Student: The target is a Bacteroidota arsenate reductase (glutaredoxin): MIRVYHNPRCTKSREAVKYLEEKGVEAQVVEYMKEPLTPNELEVILDALDMEPMELIRTNEAIWKEEFKGKELDDDELILAMIEYPKLMQRPIVMNGDKAVVARPAEKSDEVL

The starting design is an 85-residue minibinder: SKEKAKEMLEKNSDHFAELLKEVYDSFKADPPKDEDELQDLFEDMFWETMEVILAEQGEDEEENIEAMYMVYDILFEVQKKIIAQ

Co-folded model of the target and the binder:
Amino acid sequence: MIRVYHNPRCTKSREAVKYLEEKGVEAQVVEYMKEPLTPNELEVILDALDMEPMELIRTNEAIWKEEFKGKELDDDELILAMIEYPKLMQRPIVMNGDKAVVARPAEKSDEVL
Amino acid sequence: SKEKAKEMLEKNSDHFAELLKEVYDSFKADPPKDEDELQDLFEDMFWETMEVILAEQGEDEEENIEAMYMVYDILFEVQKKIIAQ
């Protein structure tokens, strides 16, 4: 089952959902801003992305600059930061089994289909 | 709706002018590396602006979401033109 970790406030996230619909791909849309991910779920996502936690953080986000920039945070702390402040997580994420991409642009989804 | 989006733009023009200026100032201070990062910066500040507007007017995000998407599209195009100058 294809999953899309989706933030409806994000234009790129909406474009990815639309792209998959137009290709006829059935996907589960996960609105992680409303129903927060668990640390374990995010670890699975990071493994599928083949990313370190720091690579998935939106460092231009105001919360990052205000609350976290300049602090020495380990991987677990970075994961917990993204759980507490879901806006910090890059999106959208398109996941298929054990593989995932950050679908920016939407066509990058093809890599895991 | 188009009518709701037009009303938002007209009624809250001071807020949106401030948004465009704040994004421009942030762009000048710490330029995003590409348009995707610029769009992310704009989106973050746009939604903060909308939260303030909705709170001041006692309105619900869900009831206005379609109009807010339309306002977003219009203002981001304006923002890109401002930055390109």
């Amino acid at each position: 089952m294809i999953r899309v970790y989706h933030n409806p406030r994000c234009t790129k996230s909406r474009e990815a959902v639309k792209y998959l619909e137009e290709k006829g791909v059935e996907a589960q849309v996960v609105e992680y801003m409303k129903e927060p991910l668990t640390p374990n779920e995010l670890e699975v996502i990071l493994d599928a992305l083949d990313m370190e936690p720091m690579e998935l953080i939106r460092t231009n986000e105001a919360i990052w600059k205000e609350e976290f920039k300049g602090k020495e945070l380990d991987d677990d702390e970075l994961i917990l930061a993204m759980i507490e402040y879901p806006k910090l997580m890059q999106r959208p994420i398109v996941m298929n089994g054990d593989k995932a991409v950050v679908a920016r642009p939407a066509e990058k989804s093809d890599e895991v289909l | 709706s188009k009518e709701k989006a037009k009303e938002m733009l007209e009624k809250n023009s001071d807020h949106f002018a401030e948004l465009l200026k704040e994004v421009y100032d942030s762009f000048k201070a710490d330029p995003p590396k590409d348009e995707d990062e610029l769009q992310d910066l704009f989106e973050d500040m746009f939604w903060e602006t909308m939260e303030v507007i909705l709170a001041e007017q006692g309105e619900d995000e869900e009831e206005n979401i379609e109009a807010m998407y339309m306002v977003y599209d219009i203002l981001f195009e304006v923002q890109k033109k401002i930055i390109a100058q």

What is the site like?

Tutor: It is rich in positive charge. The binder's second and third helices meet target R9, C10, T11, K12 and R14, along with target loop residues including N60, R91 and R104. Every structure and binding effect here is computed rather than measured. Each variant is compared with the parent sequence, the best design so far.

Student: Binder E43 lies against target C10 and T11, hydrogen bonding to T11's backbone and side chain. What does E43F do?

Tutor: Predicted binding is greatly reduced, and no reliable complex emerges. A phenyl ring cannot accept those hydrogen bonds, which probably matters.

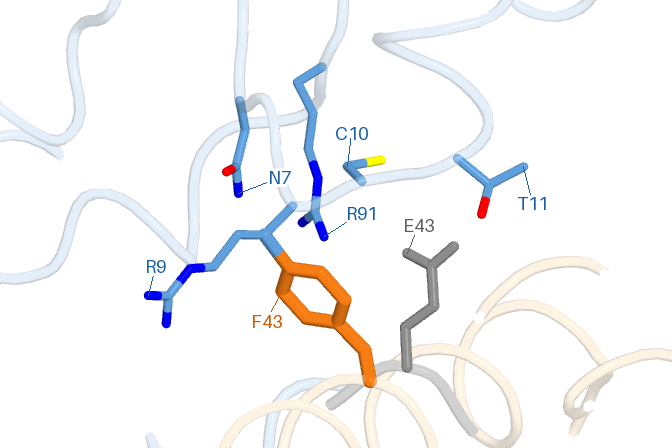
E43F is shown near target C10, T11 and R91, with the old side chain gray, the new one orange and target residues blue. The close-ups each come from a single predicted structure, whose polar contacts are dashed; a bond that most other predictions lack is treated as absent in the text.

Student: Binder D40 forms salt bridges with target R91 and R104. What about D40F?

Tutor: It ranks far lower, with no dependable placement. The arginines likely need a negative partner.

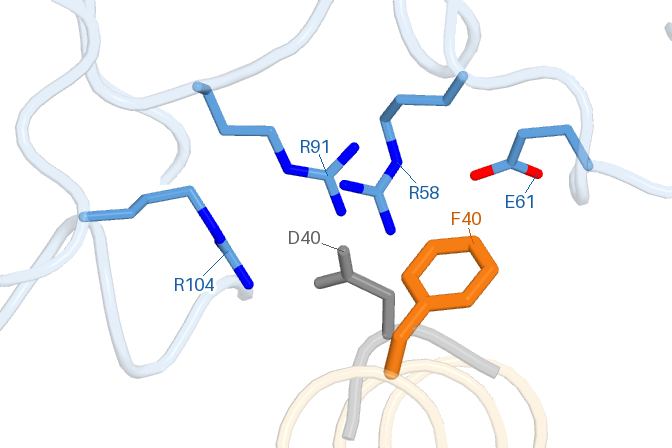
D40F is shown with target R58, R91 and R104.

Student: Binder Q39 touches target T11, Y72 hydrogen bonds to it, and D44 sits near the like charge of target E61. How do Q39W, D44W and Y72S fare?

Tutor: Computed binding goes down, and the docking is uncertain. The tryptophans may crowd the interface, but no substitution is isolated.

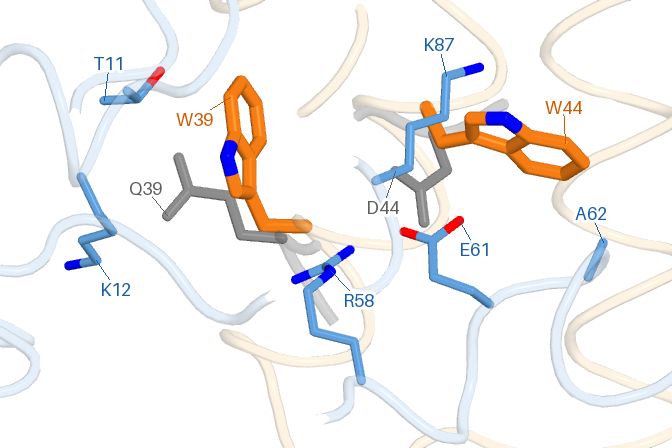
D44W and Q39W are shown with target T11, K12, E61 and K87.

Student: And D44N, E48D and Y72F? Binder E48, unlike the other two, has no stable contact.

Tutor: Predicted binding is essentially unchanged, so the parent sequence stays. N44 hydrogen bonds to target E61, but F72 only grazes target T11, and binder E37 loses its hydrogen bond to target N60. Gains and losses may cancel.

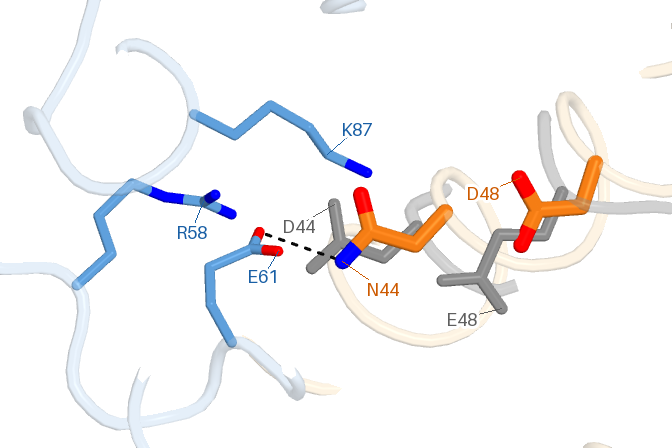
D44N and E48D are shown with target R58, E61 and K87.

Student: Binder W47 rests on target R9 and hydrogen bonds to its backbone, while E37 and E43 bond to target N60 and T11. What of E37Y, E43A and W47Q?

Tutor: The calculation strongly disfavors them and settles on no trustworthy arrangement. Disturbing those hydrogen bonds together is a plausible cause.

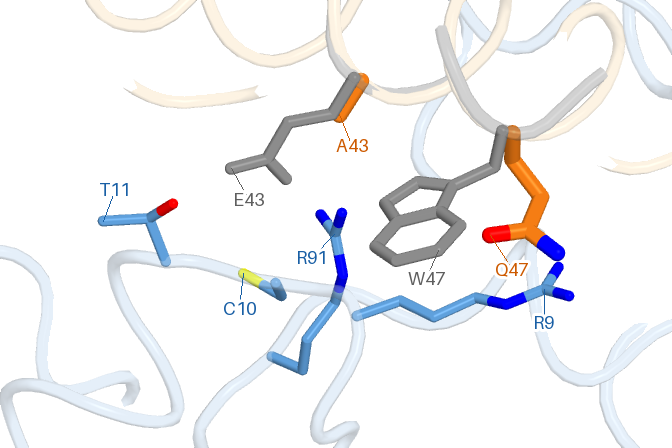
E43A and W47Q are overlaid on the parent's pose, near target R9, C10 and T11.

Student: What if E37N alone alters that partner of target N60?

Tutor: It ranks about the same and is not kept. N37 hardly reaches N60, suggesting that this hydrogen bond is dispensable.

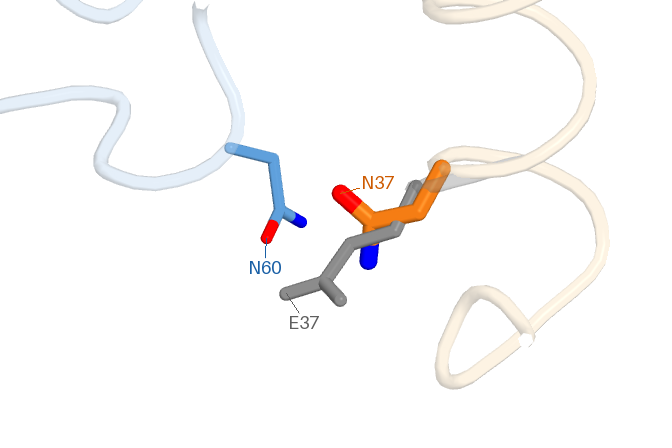
E37N is shown with target N60.

Student: Binder D30 pairs with target K65, D36 with target K12, and D40 with the arginines. What happens with D30E, D36N and D40S?

Tutor: Computed binding goes down sharply, leaving no credible pose. Removing negative charge at binder positions 36 and 40 may be responsible, though their effects cannot be separated.

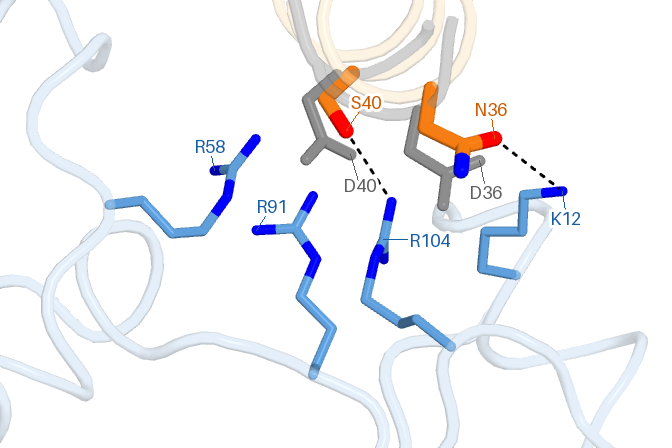
D40S and D36N are shown with target K12, R91 and R104.

Student: D44H replaces the acid beside target E61. How does it rank?

Tutor: Lower. H44 finds no lasting partner, and binder D40 loses its salt bridge to target R91. The ring may disturb that neighboring pair, outweighing any relief from repulsion.

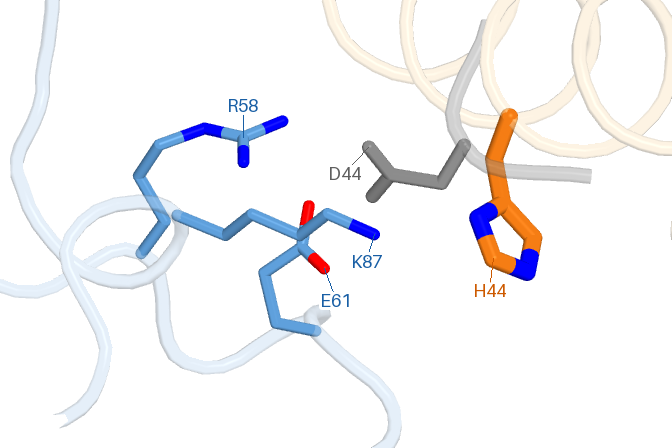
D44H is shown with target R58, E61 and K87.

Student: Binder E51 forms a salt bridge with target R9. What about E51K, together with D40Y at the arginines and D44W beside target E61?

Tutor: This set is expected to reduce affinity greatly, and its placement is unresolved. Trading acids for rings and a positive charge probably suits this basic surface poorly.

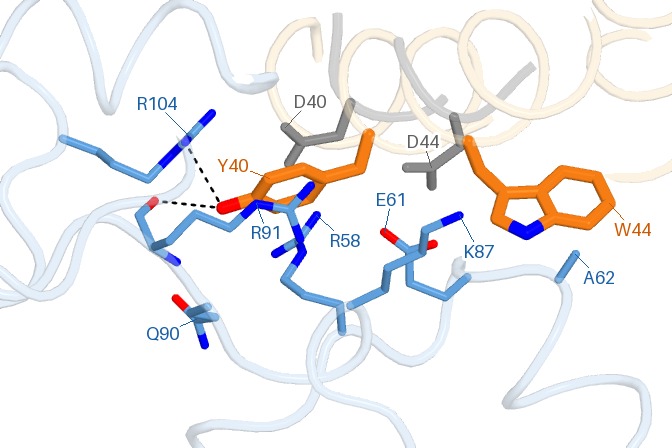
D40Y and D44W are shown with target R58, E61, R91 and R104.

Student: And E51D alone, shortening the acid paired with target R9?

Tutor: Predicted binding is improved, and E51D enters the parent sequence. D51 keeps the same salt bridge, so the contacts do not explain the gain. Perhaps a shorter side chain gives up less freedom on pairing.

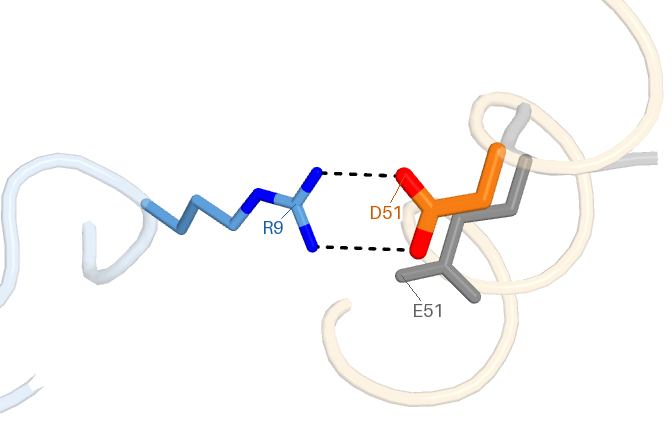
E51D is shown with target R9.

Student: Binder Y69 now hydrogen bonds to target P8's backbone and leans on target R14, Y72 grazes target T11, and V23 has no regular contact. What do V23M, Y69F and Y72Q do?

Tutor: The variant ranks far lower. None of the new residues holds a contact. Binder W47 and E61 lose their polar links to target R9, and E43 its salt bridge to target R91. New contacts with target K12, N60 and K65 apparently cannot compensate.

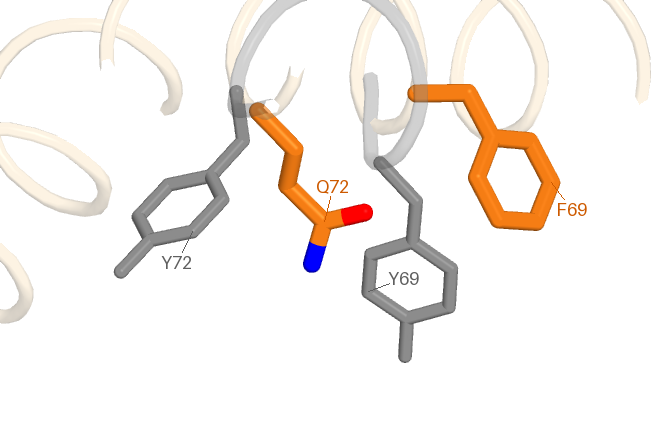
Y69F and Y72Q are shown with the old binder laid onto the new pose and no target residue close enough to draw.

Student: In the parent sequence, binder E43 touches target C10, bonds to T11 and pairs with R91. What about E43R?

Tutor: It is strongly disfavored by the calculation, with no convincing complex. A long, positive side chain probably repels R91 and cannot replace the carboxylate at T11.

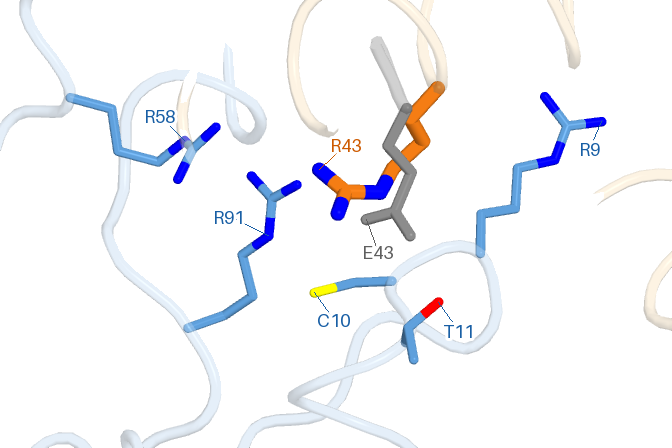
E43R is shown with target C10, T11, R58 and R91.

Student: And E43D, among those same partners?

Tutor: Computed binding goes up, so E43D is carried forward. D43 keeps the C10 and T11 contacts, while binder D36 and Q39 gain contacts with target K12, and Q39 with T11. Salt bridges from position 43 to target R91 and from D44 to target R58 disappear. The shorter acid may seat the helix better against T11 and K12.

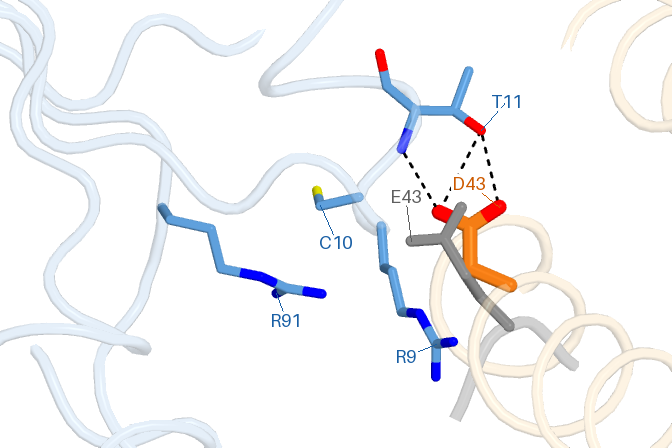
E43D is shown with target C10, T11 and R91.

Student: Binder D30 pairs with target K65, Q39 contacts target T11 and K12, and Y72 hydrogen bonds to T11. How do D30T, Q39N and Y72N fare?

Tutor: The variant ranks higher, and all three join the parent sequence. T30 lets go of K65, N39 nestles against T11 and K12, and N72 hydrogen bonds to target T11 and R14. Binder D73 also pairs with R14, although the E37 bond to target N60 and D43's packing against target C10 are lost. Engaging R14 may help, but this comparison cannot assign credit.

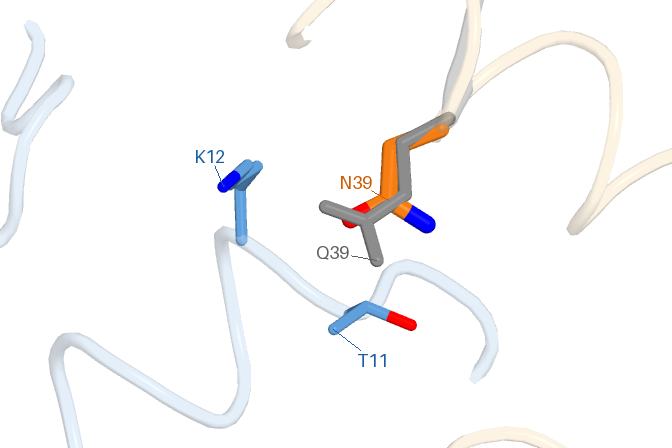
Q39N is shown with target T11 and K12.

Student: Binder D36 pairs with target K12, E37 brushes target N60, and D40 now bridges target R58, R91 and R104. What about D36L, E37Q and D40N?

Tutor: Predicted binding is greatly reduced, with no well-defined pose. The amides roughly preserve shape, so lost charge is a likely cause, though leucine could contribute in other ways.

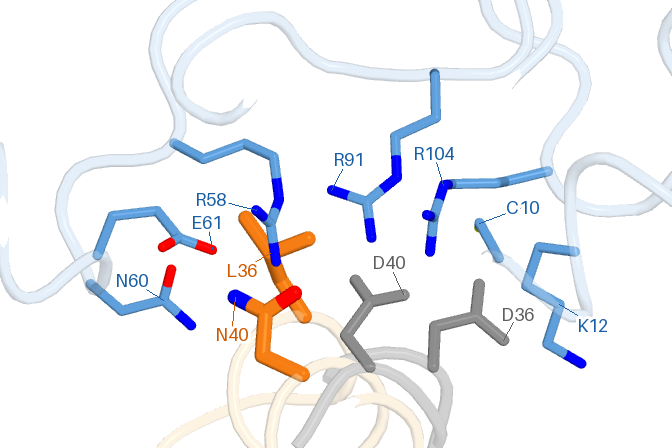
D40N and D36L are overlaid on the parent's pose, near target K12, R58, R91 and R104.

Student: Binder N39 sits against target T11 and K12. What does N39Q do?

Tutor: Computed binding goes down steeply. Q39 touches and hydrogen bonds to T11, and contacts with target K65 and C10 return. However, binder W47 and E61 lose their polar links to target R9, and Y69 leaves target R14. In this background, the longer amide may shift the binder.

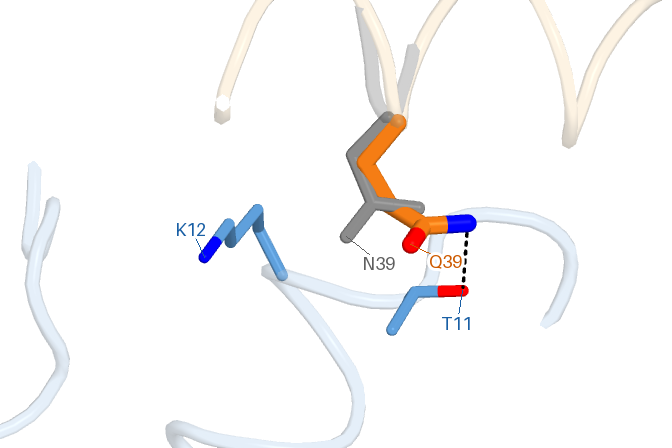
N39Q is shown with target T11 and K12.

Student: Which design ranks highest overall?

Tutor: The one carrying D30T, Q39N, E43D, E51D and Y72N. It ranks far above the start, with a confidently predicted interface: SKEKAKEMLEKNSDHFAELLKEVYDSFKATPPKDEDELNDLFDDMFWETMDVILAEQGEDEEENIEAMYMVNDILFEVQKKIIAQ

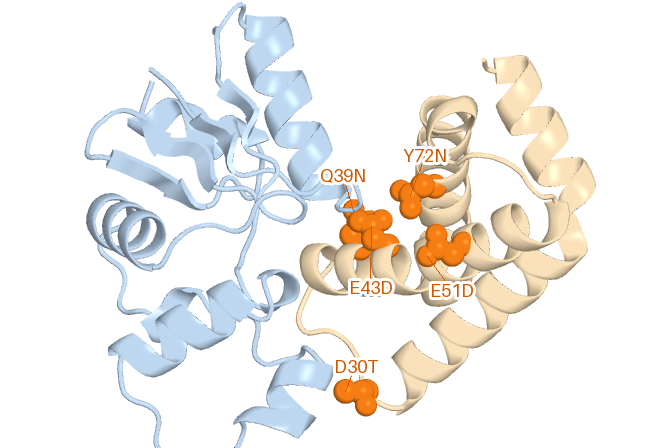
The final complex is shown with the target pale blue, the binder pale orange and side chains that differ from the start as orange spheres.

Student: What does this target want from a binder?

Tutor: The predictions favor a helix lined with short acids: binder D40 among target R58, R91 and R104, D43 at target T11, and D51 at target R9. Aspartate outranks glutamate at both 43 and 51, and in the final background asparagine outranks glutamine at 39.

The modelled interface also uses binder D36 at target K12, D44 at target K87, binder W47 and E61 at target R9, and binder Y69, N72 and D73 at target R14, though their individual contributions are less certain. Contacts with target N60 and K65 appear expendable.

The calculations argue against phenylalanine at binder position 40 or 43, arginine at 43, histidine at 44, and combinations that strip negative charge from around position 40.